Client: The target is a DUF2963 domain-containing protein from Strawberry lethal yellows phytoplasma.

Target sequence: MNYQKTFYYLDGKTKRFVVEYYPDGKLNKATWFHKDGKTINCIIEYNPKTGKKTKYTKYNPDGTVFNEIYYNPNGSIKTTKKILIIHKKTYPK

Starting binder: MKESRYISIKDFKEIINMLKNELGMGKEVDKYVKGYLSSGLEEIPMEVFDELFDKVMDAYFKDELNS

Predicted starting complex, target first:
Amino acid sequence: MNYQKTFYYLDGKTKRFVVEYYPDGKLNKATWFHKDGKTINCIIEYNPKTGKKTKYTKYNPDGTVFNEIYYNPNGSIKTTKKILIIHKKTYPK
Amino acid sequence: MKESRYISIKDFKEIINMLKNELGMGKEVDKYVKGYLSSGLEEIPMEVFDELFDKVMDAYFKDELNS
């Protein structure tokens, strides 16, 4: 069974950081929440065989994806810095 | 001032070690957190922890975007 450890903001009720583990203690996923308690700030995903990061996802406050980073098996960043911005320019007024 | 809460230095170190060793934020941790780890404190006010955590995360992700 997977298990998790939850850390809270100062109010003791709003999730701040949640780390999910496989039964053998390897990291599965780490989720960092915004202070509003409703939106995810970022997620880091791990390879259970190596324990290394595979993907990082940064979210905008509105819940849409701002940026993604993929990692090589050795833990280094796979893509160059040119992938910094997934720009969605939509202002419907 | 009786509303202040704290985190033990033991719990603080566990979180900081995770950021440093598993999430790759050692440079940022050393910049903002090192003084607290060497200070001899047994407890950290939750407000200080909140600020340090945010500073480490902000610095880490800003550095990713600028490199």

Consultant: All structures and outcomes here are predicted by a model, and none is measured.

Client: What does L19I do in the binder's first helix?

Consultant: It ranks lower than the start, which remains the working design. L19 has no steady contact with the target, yet with isoleucine the binder cannot be placed confidently. The contacts don't explain this, though a beta-branched side chain may suit the helix less well.

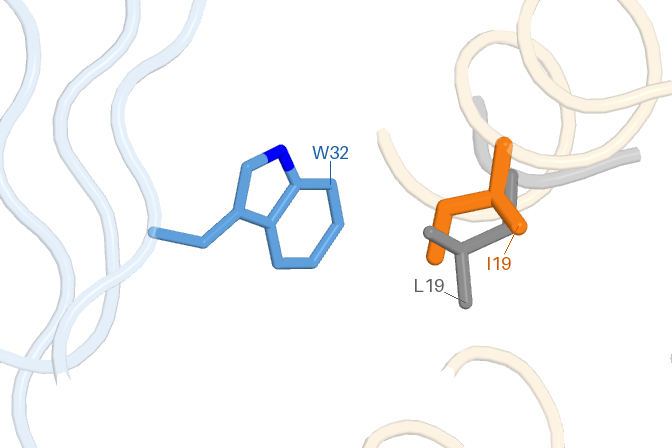
L19I, with the old side chain in gray, the new one in orange and target W32 in blue. Here and below, any dashes link polar atoms that lie close in one sampled model; the text counts only contacts that most of the models share.

Client: And E64V/S67Q, at the binder's C-terminal end?

Consultant: The calculation disfavors the pair, so it is dropped. E64, in helix 3, only grazes target I69 and I77, while S67, in the tail, has no lasting contact. The mutant has no reliable pose, and the two effects cannot be separated.

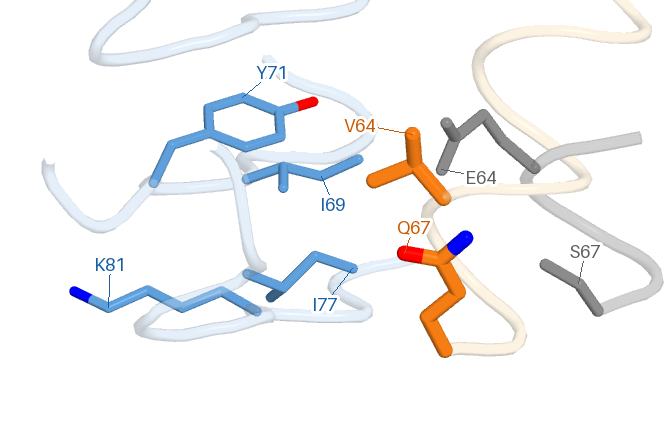
E64V/S67Q with target I69, Y71, I77 and K81.

Client: What about F61T in helix 3?

Consultant: This ranks higher and becomes the working design. F61 lies against target W32, C42 and Y56, whereas the smaller threonine meets K58. Binder Y60 gains packing against target I44 and Y56, and binder L65 reaches target F66, although binder F53 loses target W32. Removing the bulky ring may let the end of the helix settle onto the target's strands.

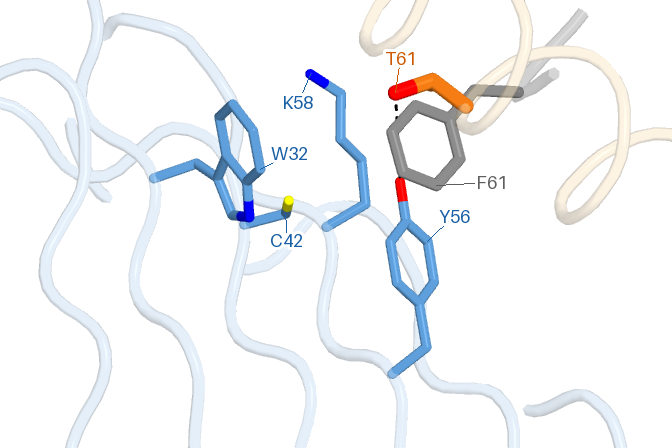
F61T with target W32, C42, Y56 and K58.

Client: How does Y60W fare next door?

Consultant: It ranks worse, so tyrosine stays. Y60 rests on target I44 and Y56 and hydrogen-bonds to K53. Tryptophan touches all three, and binder F53 regains target W32, but the hydrogen bond disappears. That loss or the larger ring could be the cost.

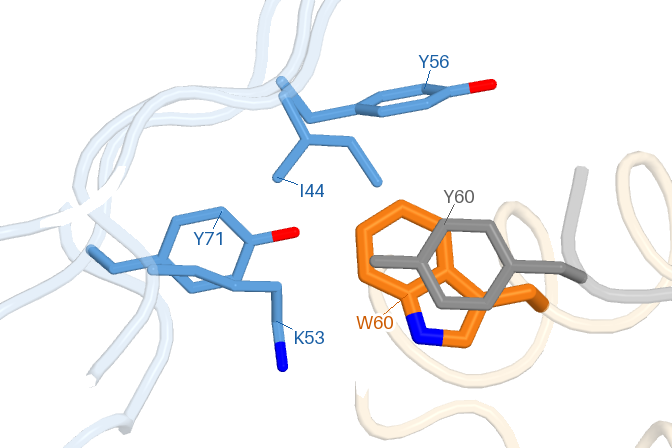
Y60W with target I44, K53, Y56 and Y71.

Client: What happens with D50V, earlier in helix 3?

Consultant: The mutant ranks far lower and is discarded. D50 sits against target L10 and forms a salt bridge with R16. Valine cannot pair with arginine, and no dependable pose emerges, suggesting that the charge pair helps anchor the helix.

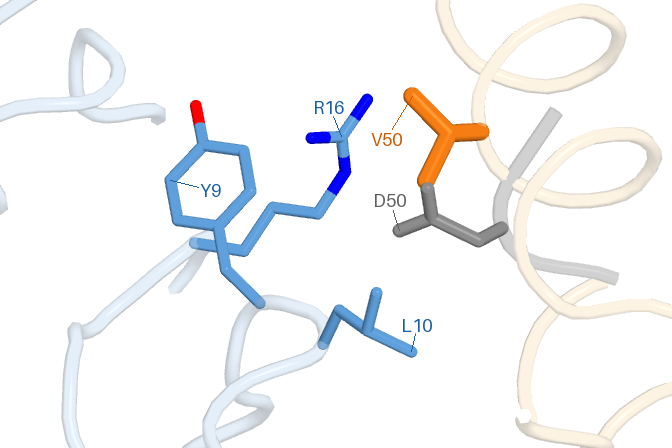
D50V with target Y9, L10 and R16.

Client: And D50Y/F53M?

Consultant: That ranks below the working design, and neither mutation is kept. Tyrosine removes the charge facing target R16, while methionine replaces a ring lying against target R16 and F17. The binder's placement becomes uncertain, and either change could be responsible.

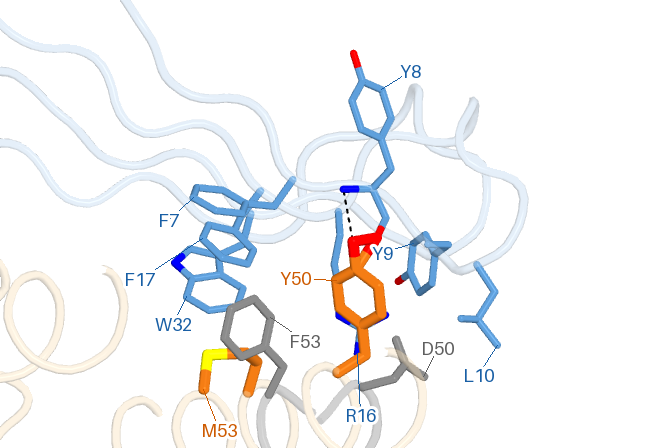
D50Y/F53M with nearby target residues, including L10, R16, F17 and W32.

Client: How about D50F/T61H?

Consultant: It is disfavored and set aside. In the working design, D50 pairs with target R16 and T61 touches target K58, but the mutant cannot be positioned reliably. T61H may contribute, though all three mutants lacking D50 fare worse, which fits a need for its carboxylate.

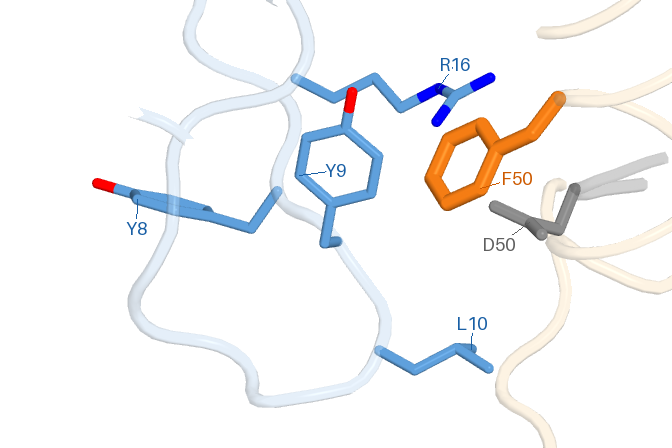
D50F with target Y8, Y9, L10 and R16.

Client: What comes of F53Q/E64W?

Consultant: It ranks far worse, leaving the working design unchanged. F53 covers target R16 and F17. E64 by now forms a salt bridge with target K53, leans on Y56 and hydrogen-bonds to Y71. No convincing pose remains, perhaps because position 53 turns polar, position 64 turns bulky, or both.

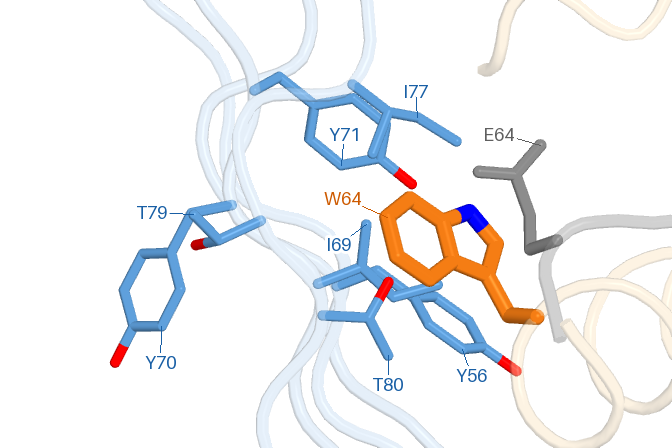
E64W, laid onto the earlier design's pose, with target residues including Y56, I69, Y71 and I77.

Client: And F53L/S67Q?

Consultant: The calculation favors this pair, and both mutations carry forward. Leucine keeps the contact with target R16 but gives up F17, which binder L19 now reaches. Q67 rests against target I77, which serine only brushes. A smaller hydrophobic residue seems sufficient at 53, but neither mutation can take the credit alone.

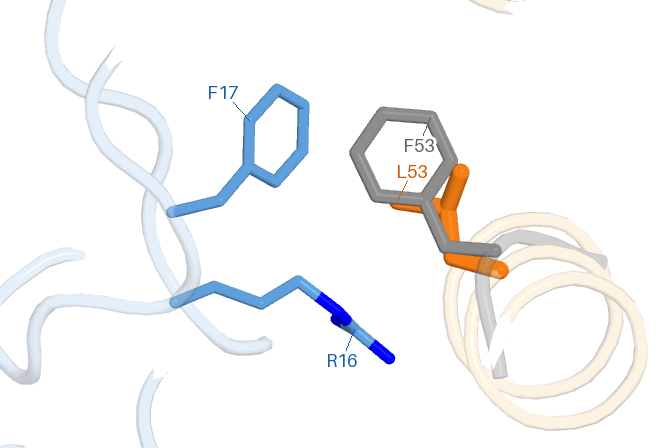
F53L with target R16 and F17.

Client: What does Y60L do?

Consultant: It is strongly disfavored, so Y60 stays. Tyrosine spans target I44 and Y56 and hydrogen-bonds to K53, while leucine leaves the model without a trustworthy pose. This patch appears to need the reach or flat face of an aromatic ring.

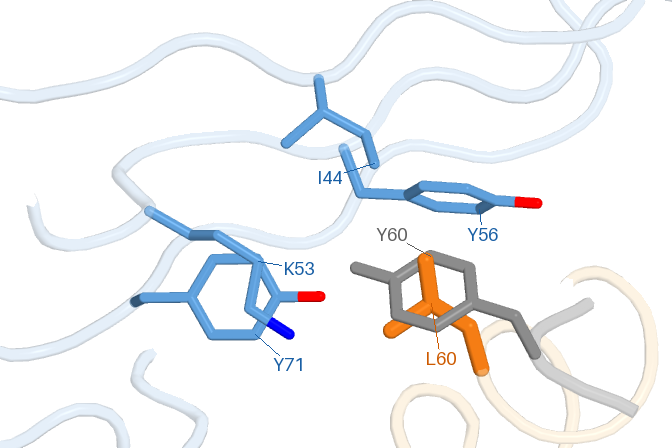
Y60L with target I44, K53, Y56 and Y71.

Client: How does M57H compare, one helical turn away?

Consultant: It ranks better and joins the working design. Methionine touches target W32 and C42, whereas histidine touches W32 and N41. Binder D50 also gains a hydrogen bond to the backbone of target L10. A polar ring plausibly suits a site shared by tryptophan and asparagine.

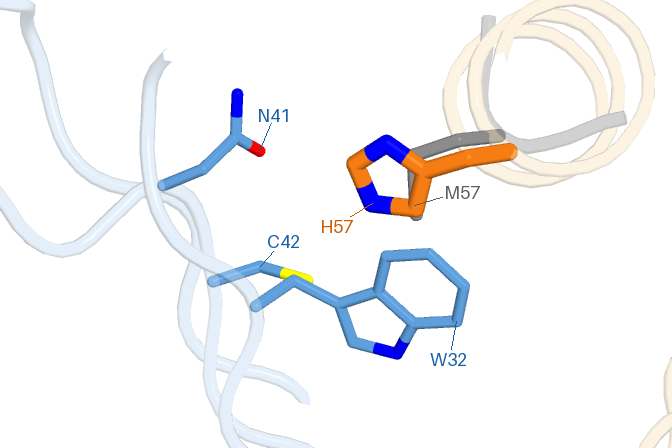
M57H with target W32, N41 and C42.

Client: What about L53E?

Consultant: That ranks far lower, and leucine is retained. L53 lies against target R16, but glutamate finds no steady partner and the binder adopts a different pose. A nearby arginine doesn't guarantee a salt bridge, and this position probably needs nonpolar packing against it.

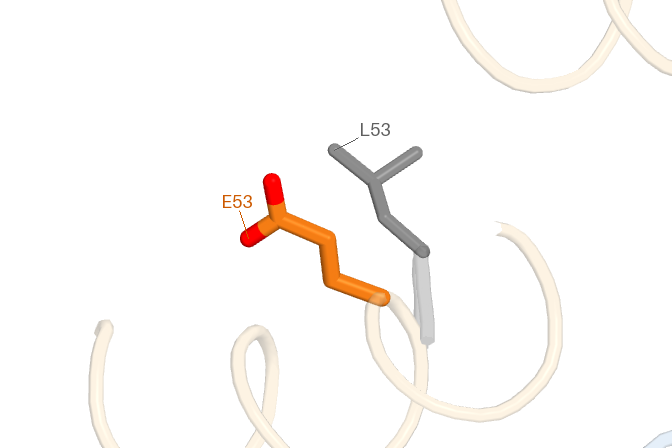
L53E, with the old binder laid onto the new pose and no target residue close enough to draw.

Client: And H57E?

Consultant: The mutant ranks lower, so histidine remains. H57 contacts target W32 and N41. Glutamate still touches W32 and even hydrogen-bonds to N41, but that may not make up for losing the ring or placing a charge beside tryptophan.

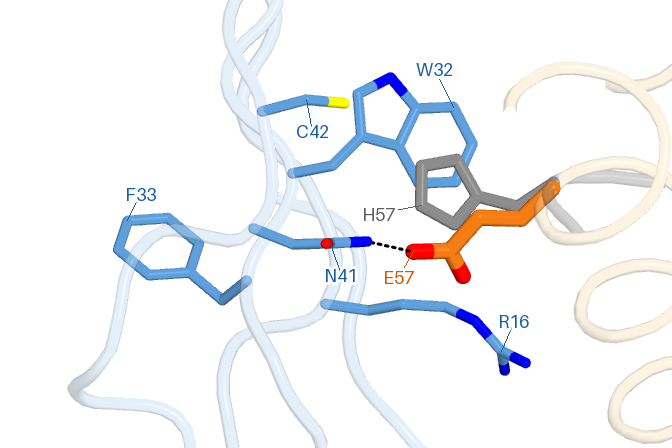
H57E with target R16, W32, F33, N41 and C42.

Client: What does L65Q do near the end of helix 3?

Consultant: The ranking is essentially unchanged, and the working design keeps leucine. L65 nestles against target K58, F66 and N67. Glutamine holds on to K58, loses F66 and hydrogen-bonds to N67, apparently an even trade of packing for a polar contact.

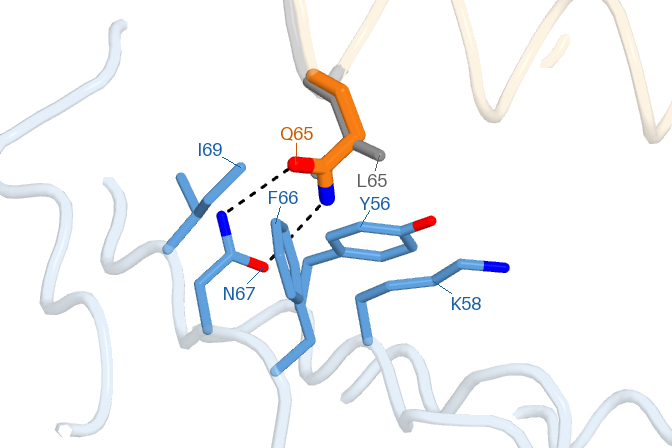
L65Q with target Y56, K58, F66, N67 and I69.

Client: How does H57M/Y60F fare?

Consultant: It ranks worse and is not adopted. Methionine keeps target W32 and exchanges N41 for C42. Phenylalanine touches target I44, K53 and Y56 without tyrosine's hydrogen bond. Elsewhere, the backbone of binder G24 hydrogen-bonds to target K53, binder E64 gains packing with target Y71, and binder L23 loses target A30. Since H57M undoes a favored mutation, the missing hydroxyl cannot be singled out.

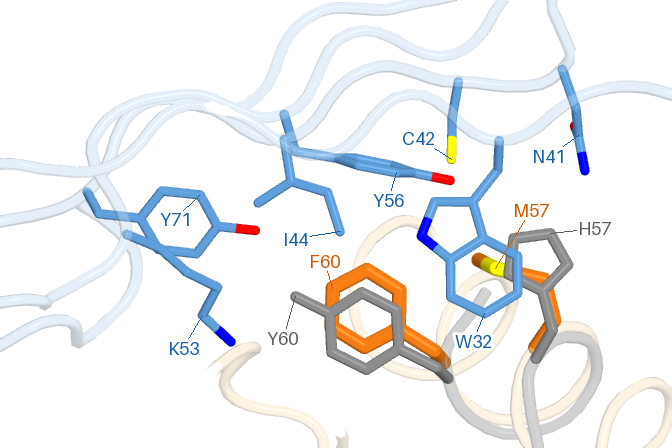
H57M/Y60F with target residues including W32, N41, C42, I44, K53 and Y56.

Client: And K62E/E64V?

Consultant: This pair ranks higher and enters the working design. Position 62 has no steady target contact before or after. V64 stays against target Y56 but gives up glutamate's bonds to K53 and Y71. Binder L65 gains target Y91, and a backbone hydrogen bond between binder D50 and target R16 is lost. The contacts don't clearly explain the gain. E64V also appears in a disfavored pair, so its partner mutation or the surrounding design may matter.

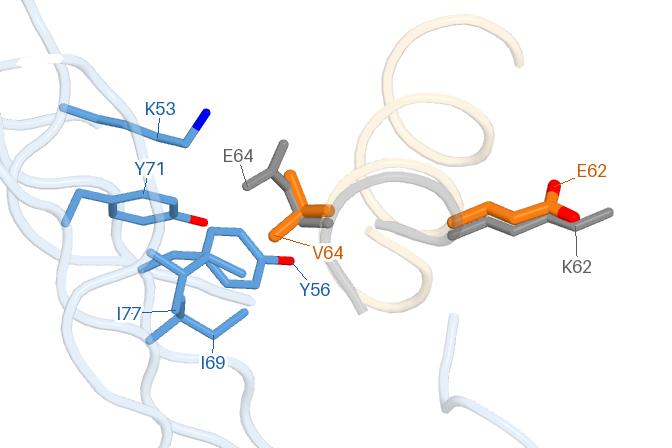
K62E/E64V with target K53, Y56, I69, Y71 and I77.

Client: Which design comes out best overall?

Consultant: The one carrying F53L/M57H/F61T/K62E/E64V/S67Q. It ranks far higher than the start, and its interface is predicted with confidence.

Final binder: MKESRYISIKDFKEIINMLKNELGMGKEVDKYVKGYLSSGLEEIPMEVFDELLDKVHDAYTEDVLNQ

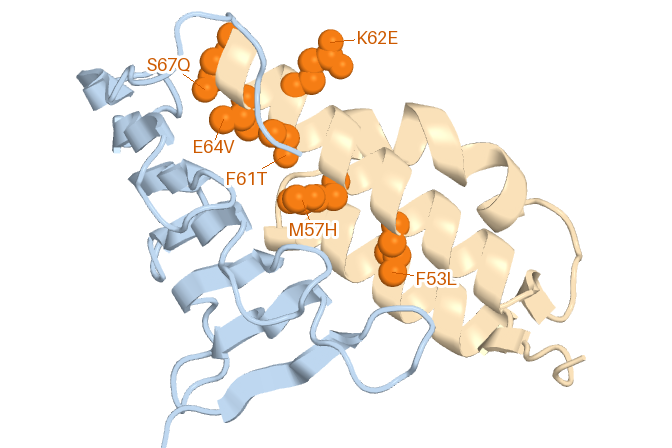
The whole final complex, with the target in pale blue, the binder in pale orange and side chains that differ from the start as orange spheres.

Client: So what does this target want from a binder?

Consultant: The predictions favor two helices laying mostly nonpolar side chains across the target's strands, supported by acidic residues. On helix 1, binder I15, M18, L19 and L23 cover a patch that includes target F7, F17, V19, W32 and Y46, while binder E22 hydrogen-bonds to target Y21. Of these binder positions, only 19 is varied, with leucine preferred to isoleucine.

On helix 3, they favor aspartate at 50 to pair with target R16, a hydrophobic residue such as leucine at 53, histidine at 57 against target W32, tyrosine at 60 over target I44 and Y56, and the small threonine at 61 beside target K58. Binder D54 adds modelled salt bridges to target R16 and K35, as does binder D58 to target K93, though neither is varied. Valine is accommodated at 64, at least alongside K62E, and 65 accepts leucine or glutamine.

The predictions argue against removing the acid at 50, placing glutamate at 53 or 57, swapping Y60 for leucine or tryptophan, and keeping a bulky phenylalanine at 61.